Tuning a nanobody against a Dendrobium reverse transcriptase

A lysine stands out on this site, its long, positively charged side chain rising from a strand beside leucine, valine and alanine residues. The target is a reverse transcriptase from Dendrobium, possibly a single domain of it, and the binder is a nanobody.

Target sequence: MKPRHILVGDLVLRSIEAAGKGPQQNKLSPLWEGPYLVAAMVKPGTFKLKDAEGKMLPRTWNIENLRKYYQ

Starting nanobody: EVQLVESGGGQVETGGSLRLSCQASGSVSTIYSMAWFRQRPGKEREFVATIYIRTGVTTYGSSVKGRFTISRDNAKSTVYLQMNSLKPEDTAVYYCYADYEFGESWGQGTQVTVSS

The predicted pose of the binder on its target:
């Protein structure tokens, strides 16, 4: 896996698959949702996210389950 | 530190329009997003709209989508909420919110009253 450059303050999409929604693998459905604000880096490659309402999501998210939102 | 001052609230009839303003000061270059929330009498504060400063991306609460528009004037460090097709249930105190590098800030609120 090559490093991805995600910084606090970036917008990201998160993997729906990481939420344990395995049946989506067998259908045409969105695999990514967002955007979310990167609120903090807990450790290298692991982040806390905020939704559009400014609420922290209840868990941390690994960089492998995130994609930078470039819009 | 970021300070927020709202303005533009007032009384308007059903079907009318208002434009709210929120001017940011202080460390404004560190702001990630600005948003509007509102609190109706006896209700919990609810999300209205957000603009992400760097990208211009906007999001809206379902009850206001299609009627309200959030926008920003970067030169004035000001965010606007254009409220159209107002309804009595839009009556609330509207709060400006900023999320920035070192924390978050709230304005003092501006009253919007929509009469029948």
């Amino acid at each position: 896996m090559k490093p991805r450059h995600i910084l606090v303050g970036d917008l990201v999409l998160r993997s729906i698959e990481a939420a344990g929604k395995g049946p989506q693998q067998n259908k045409l459905s969105p695999l990514w949702e967002g955007p979310y604000l990167v609120a903090a880096m807990v450790k290298p490659g692991t982040f806390k996210l905020k939704d559009a309402e400014g609420k922290m999501l209840p868990r941390t998210w690994n960089i492998e389950n995130l994609r930078k939102y470039y819009q | 530190e970021v300070q927020l001052v709202e303005s533009g609230g007032g009384q308007v009839e059903t079907g009318g329009s208002l434009r709210l303003s929120c001017q940011a000061s202080g460390s404004v270059s560190t702001i990630y997003s600005m948003a509007w929330f509102r609190q109706r009498p006896g209700k919990e504060r609810e999300f209205v709209a957000t603009i992400y400063i760097r990208t211009g991306v906007t999001t809206y609460g379902s009850s206001v989508k299609g009627r309200f528009t959030i926008s920003r004037d970067n030169a004035k460090s000001t965010v606007y909420l254009q409220m159209n097709s107002l309804k009595p249930e839009d009556t609330a105190v509207y709060y400006c919110y900023a999320d920035y590098e070192f924390g978050e800030s709230w304005g003092q609120g501006t009253q919007v009253t929509v009469s029948s």

Every structure and binding effect described here is computed, not measured. Numbering runs sequentially along each chain rather than by an antibody scheme, and residues belong to the binder unless marked as the target's.

At the start, D99 in CDR3 forms a salt bridge with that lysine, target K50. CDR1 meets target V8, G9 and L37, CDR2 reaches target L11 and A52, and framework F37 and F47 lie against target E53. Each mutant is built on the best design so far, called the reference, and compared with it.

1. Y32L in CDR1, with T55Q and V57L in CDR2, is predicted to improve binding. L32 stays against target G9 and L37 but gives up target V8. The longer Q55 keeps its contact with target L11 and adds a hydrogen bond to the backbone of target G9, while L57 holds target L11 and leaves target Y69 and Q71. Elsewhere, E104 gains a salt bridge to target K50, and F47 loses target A52. The new hydrogen bond may help, but no change can be credited alone. All three carry forward into the new reference.

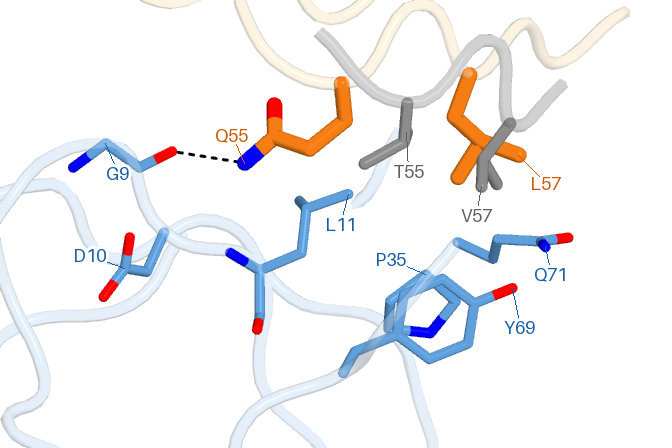
V57L and T55Q near target G9, L11, Y69 and Q71, with old side chains gray, new ones orange and target residues blue. Throughout, dashed lines are the polar contacts of just the one model drawn; only those that persist from model to model count as bonds in the text.

2. The mutant with S33D in CDR1 and D99E and E101N in CDR3 ranks far lower. E99 preserves the salt bridge to target K50, D33 only grazes target L37 as serine did, and N101 brushes target V8 and now A39. Such similar contacts do not explain the drop, though a carboxylate beside the nonpolar target L37 could be costly.

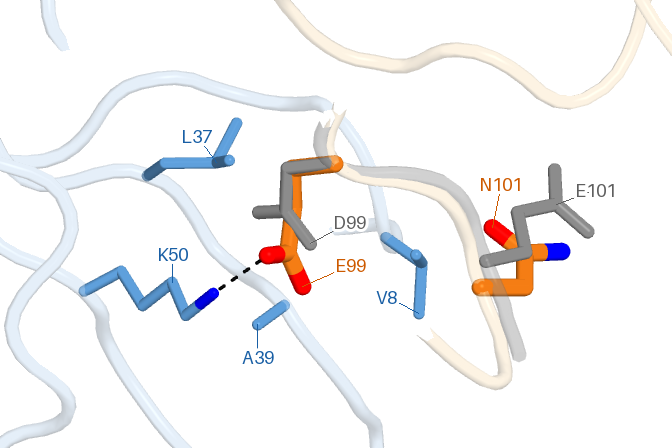
D99E and E101N with target V8, L37, A39 and K50.

3. For S33G alone, the predicted effect is strongly negative. Serine makes only slight contact with target L37, yet with glycine the complex cannot be modelled reliably. Glycine frees the backbone, so S33 may matter more for the shape of CDR1 than for what it touches.

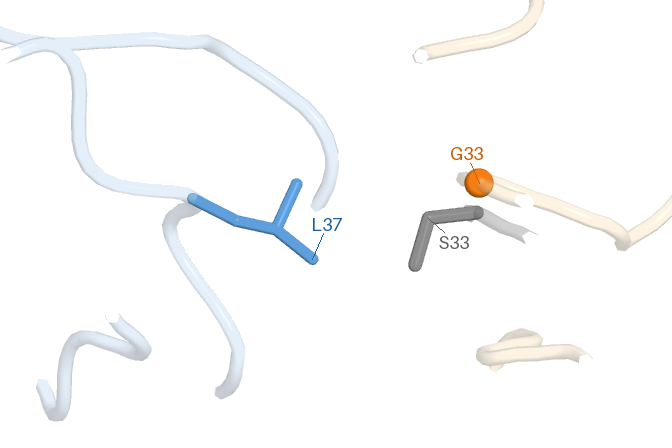
S33G beside target L37.

4. R54I, in CDR2, is far inferior by the score. The arginine skims target V8, G9 and D10, and the isoleucine mutant finds no dependable placement. A long, flexible, positive side chain plausibly suits this stretch of backbone and acid better than a branched hydrocarbon does.

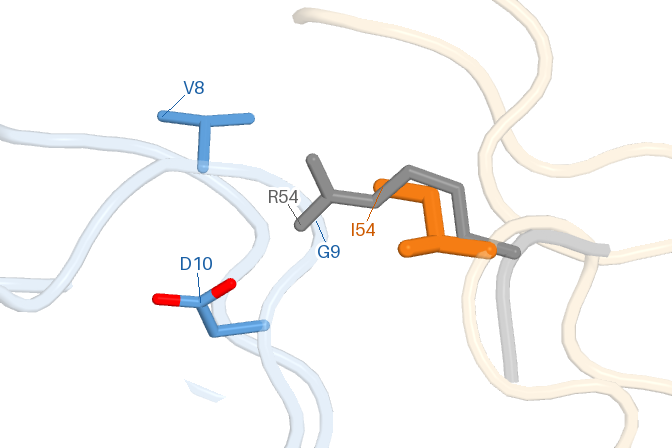
R54I next to target V8, G9 and D10.

5. Combining T50I in CDR2 with D99L and E101Y is predicted to impair binding. I50 still touches target A52 but lacks the hydroxyl that bonded to its backbone. L99 gains target L37 and stays against target K50 without the salt bridge, while Y101 presses more closely on target V8. The added nonpolar contact apparently fails to repay the lost polar interactions.

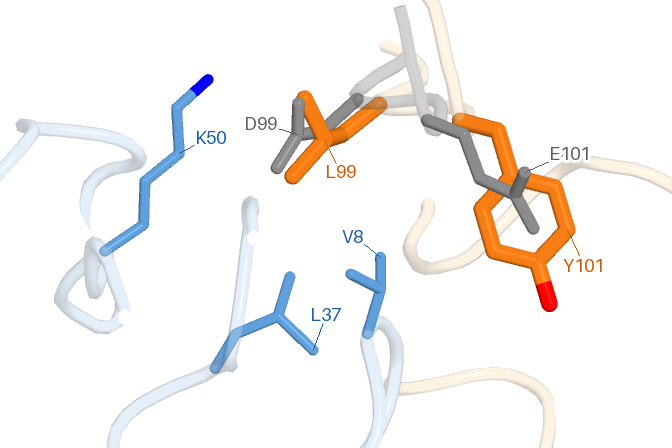
D99L and E101Y among target V8, L37 and K50.

6. Together, T50S, R54Y and D99E rank much lower. No trustworthy complex emerges, even though serine retains a hydroxyl that might reach target A52 and glutamate retains the charge facing target K50. Losing the arginine is a reasonable suspect given mutant 4, but the effects cannot be separated.

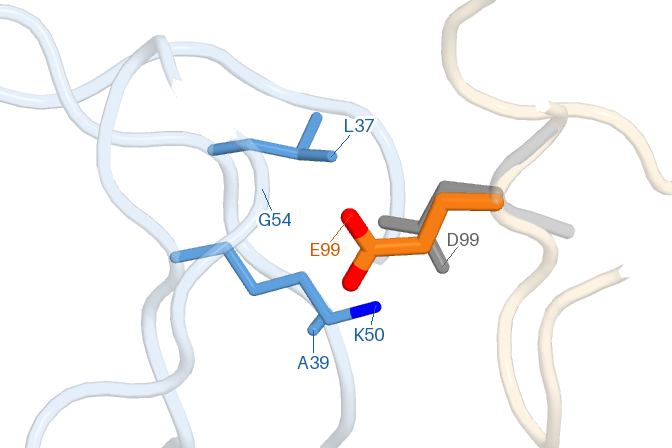
D99E near target L37, A39 and K50, with the mutant overlaid on the reference pose.

7. L32I is predicted to impair binding severely. Leucine rests on target G9 and L37, whereas its isomer leaves the binding arrangement uncertain. Isoleucine branches closer to the backbone, which suggests that shape matters here as well as hydrophobicity.

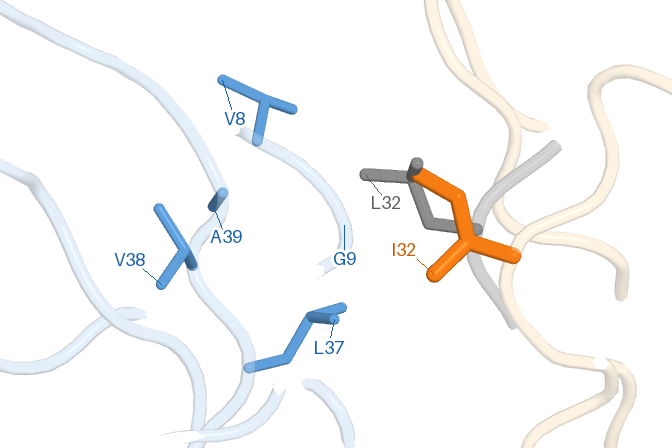
L32I with target V8, G9, L37 and A39.

8. The predicted effect of S33L, R54M and L57S is sharply negative. These changes add bulk near target L37, remove the positive charge near target D10 and shrink a side chain that covers target L11. The model settles on no reliable complex, and any of them could be responsible.

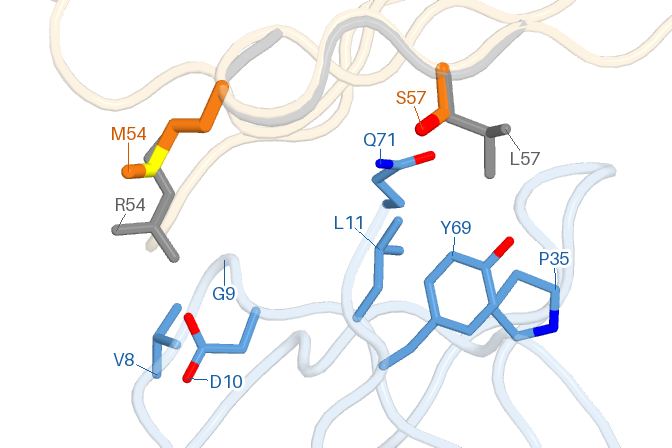
L57S and R54M near target G9, D10, L11 and Y69, superimposed on the reference pose.

9. D99Y is superior by the score. Aspartate offered target K50 a salt bridge, whereas tyrosine lies against target L37, A39 and K50 and hydrogen bonds to the backbone of target A39. The ring probably suits the lysine's hydrocarbon stem and its nonpolar neighbors, while the hydroxyl can find a polar partner. E104 also loses its salt bridge to target K50, but F47 regains target A52 and E101 settles against target V8. The reference now carries Y99 along with L32, Q55 and L57.

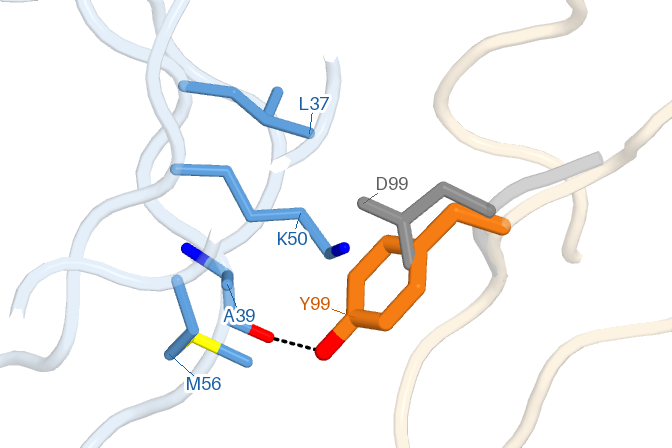
D99Y among target L37, A39, K50 and M56.

10. With T59W in CDR2, plus Y99W and E101R, the mutant is markedly inferior by the score. W59 meets target A52 as threonine did. W99 keeps target A39 and K50 and reaches target M56, but loses target L37 and the backbone hydrogen bond. R101 loosens the contact with target V8, and R54 trades the reference's hydrogen bond to that residue's backbone for a salt bridge with target D10. Extra bulk seems a poor exchange for these losses.

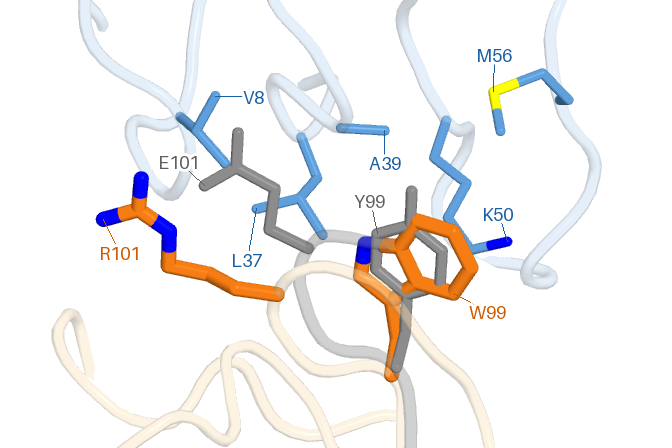
Y99W and E101R with target V8, L37, A39, K50 and M56.

11. E101S leaves predicted binding essentially unchanged. Glutamate sits against target V8 and the shorter serine only brushes it, so this contact and its charge probably contribute little. The reference keeps E101.

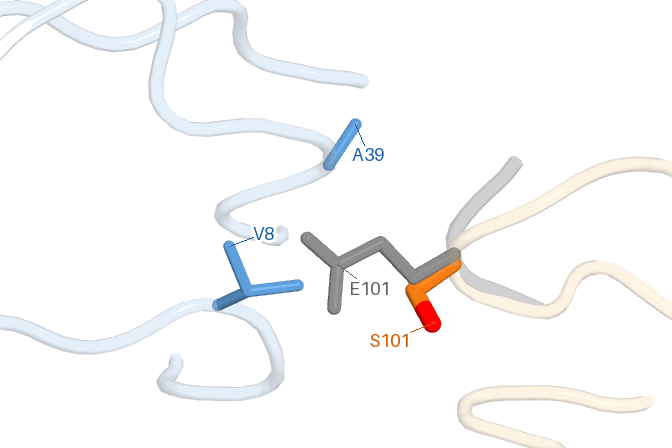
E101S beside target V8 and A39.

12. Q55M, L57H and Y99V in combination rank lower. M55 and V99 keep nonpolar contacts but lose the hydrogen bonds to the backbone of target G9 and A39, and Y97 in CDR3 loses its bond to target K50. H57 keeps target L11, adds target Y69 and bonds to target Q71, while R54 pairs with target D10. These gains, and new contacts from L32 and F37, evidently do not compensate.

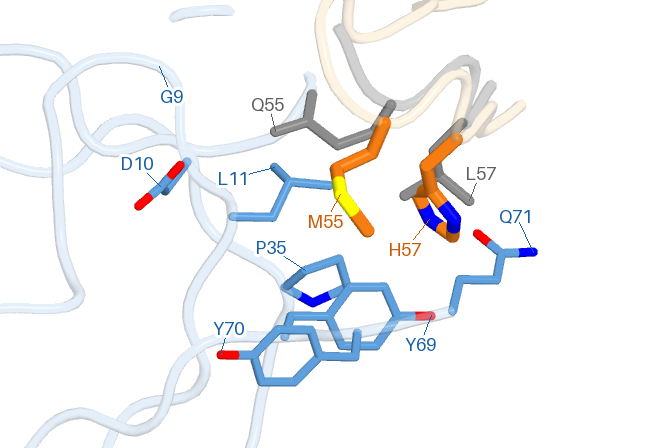
L57H and Q55M near target G9, L11, Y69 and Q71.

13. For R54G, the predicted effect is negative. In this reference the arginine hydrogen bonds to the backbone of target V8, and glycine makes no lasting contact in its place. As isoleucine also fared poorly, arginine's reach and polar tip are likely what count.

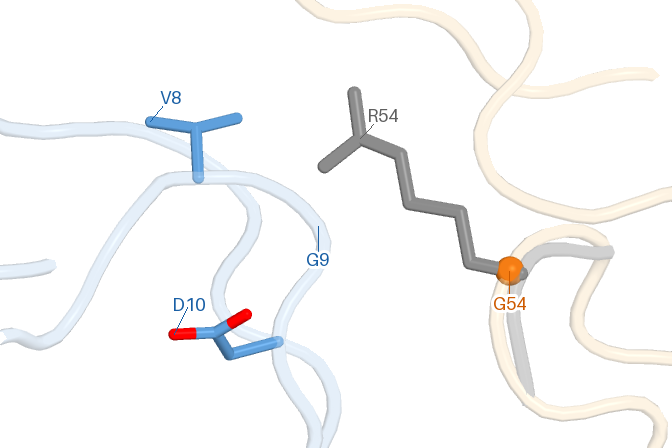
R54G with target V8, G9 and D10.

14. L57Y ranks about level with the reference. Tyrosine keeps target L11 and spreads onto target P35, Y69 and Q71, but the broader footprint brings no clear gain. Covering target L11 may be all this position needs to do. L57 stays.

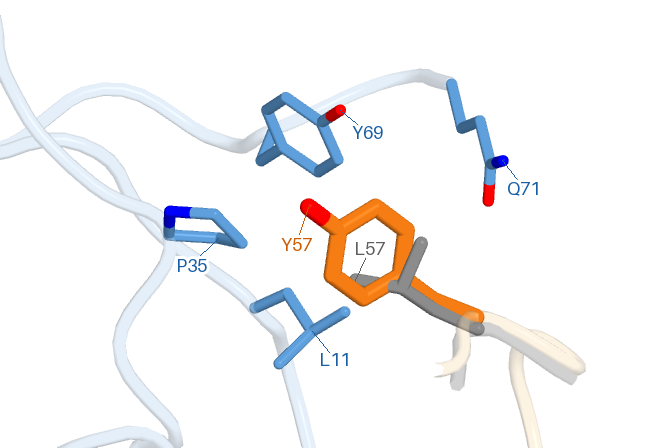
L57Y among target L11, P35, Y69 and Q71.

15. Q55K is predicted to impair binding greatly. Glutamine bonds to the backbone of target G9 while leaning on target L11, and with lysine no convincing complex forms in the model. A neutral amide may fit where a charged amine is too costly to shield from water.

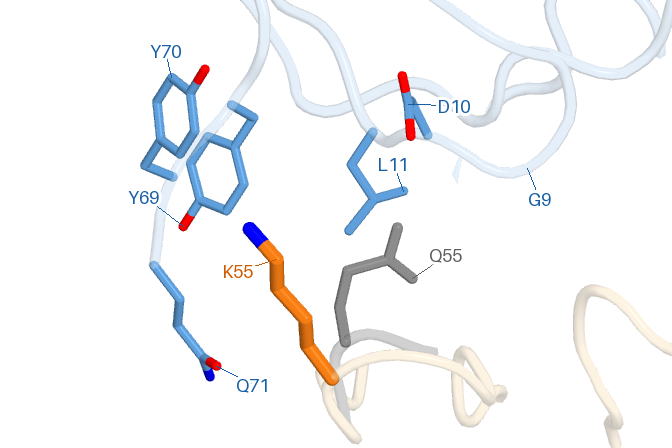
Q55K near target G9, D10 and L11, shown on the reference pose.

16. The mutant bearing R54Y, L57Y and Y99M falls far lower in rank. Y54 loses the bond to target V8 and has no persistent partner, while Y57 covers target L11, P35 and Y69. M99 touches target L37, K50 and G54 but abandons target A39. Elsewhere, Y97 swaps its bond to target K50 for contact with target G54, F37 gains target E53, and T59 leaves target A52. Since L57Y alone is neutral, the other changes are the likelier cause.

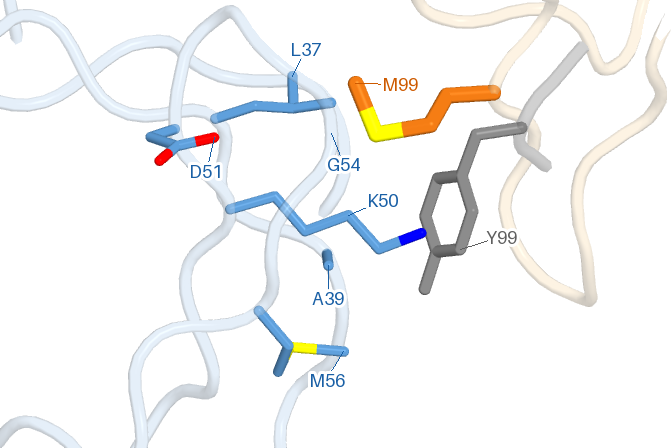
Y99M with target L37, A39, K50 and G54.

17. Y52F in CDR2, with L57E and Y99E, has a strongly negative predicted effect. The changes strip a hydroxyl from the ring lying on target L11 and L37, put an acid by target L11, and replace the ring at target A39 and K50 with another acid. The placement becomes unreliable, perhaps because charges now face nonpolar surface.

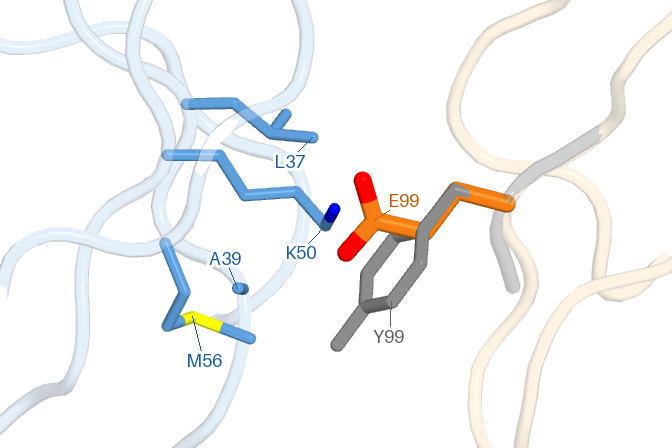
Y99E near target L37, A39 and K50, laid over the reference pose.

The best design overall is mutant 9, carrying Y32L, T55Q, V57L and D99Y. It ranks far higher than the starting nanobody, although confidence in its modelled interface is only moderate.

Final nanobody: EVQLVESGGGQVETGGSLRLSCQASGSVSTILSMAWFRQRPGKEREFVATIYIRQGLTTYGSSVKGRFTISRDNAKSTVYLQMNSLKPEDTAVYYCYAYYEFGESWGQGTQVTVSS

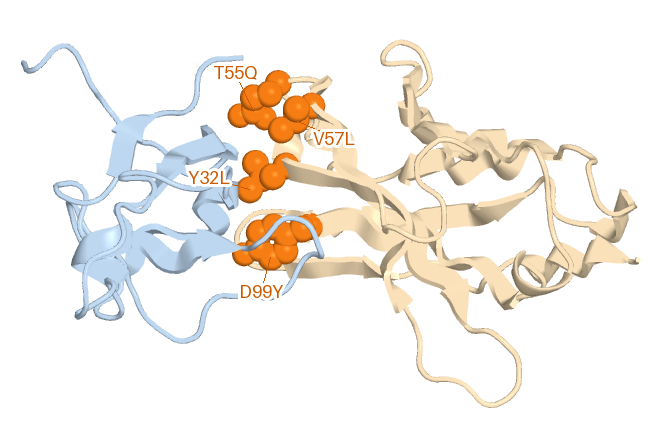
The whole final complex, with the target pale blue, the binder pale orange and side chains that differ from the start as orange spheres.

For this target, the predictions favor side chains that cover nonpolar patches, supported by hydrogen bonds to the target's backbone. Position 99 does best with tyrosine, which spans target L37, A39 and K50 and bonds to target A39, while Y97 supplies the lysine's polar partner. In CDR2, the predictions favor arginine at 54 and glutamine at 55, which bond to the backbone of target V8 and G9. T50 does likewise at target A52, though it is never changed alone.

Leucine suits position 32, against target G9 and L37. Target L11 is covered by Y52 and by either leucine or tyrosine at 57, and position 101 tolerates serine. The predictions argue against isoleucine at 32, glycine at 33, lysine at 55 and replacing R54, and against giving up backbone hydrogen bonds for extra bulk or a salt bridge.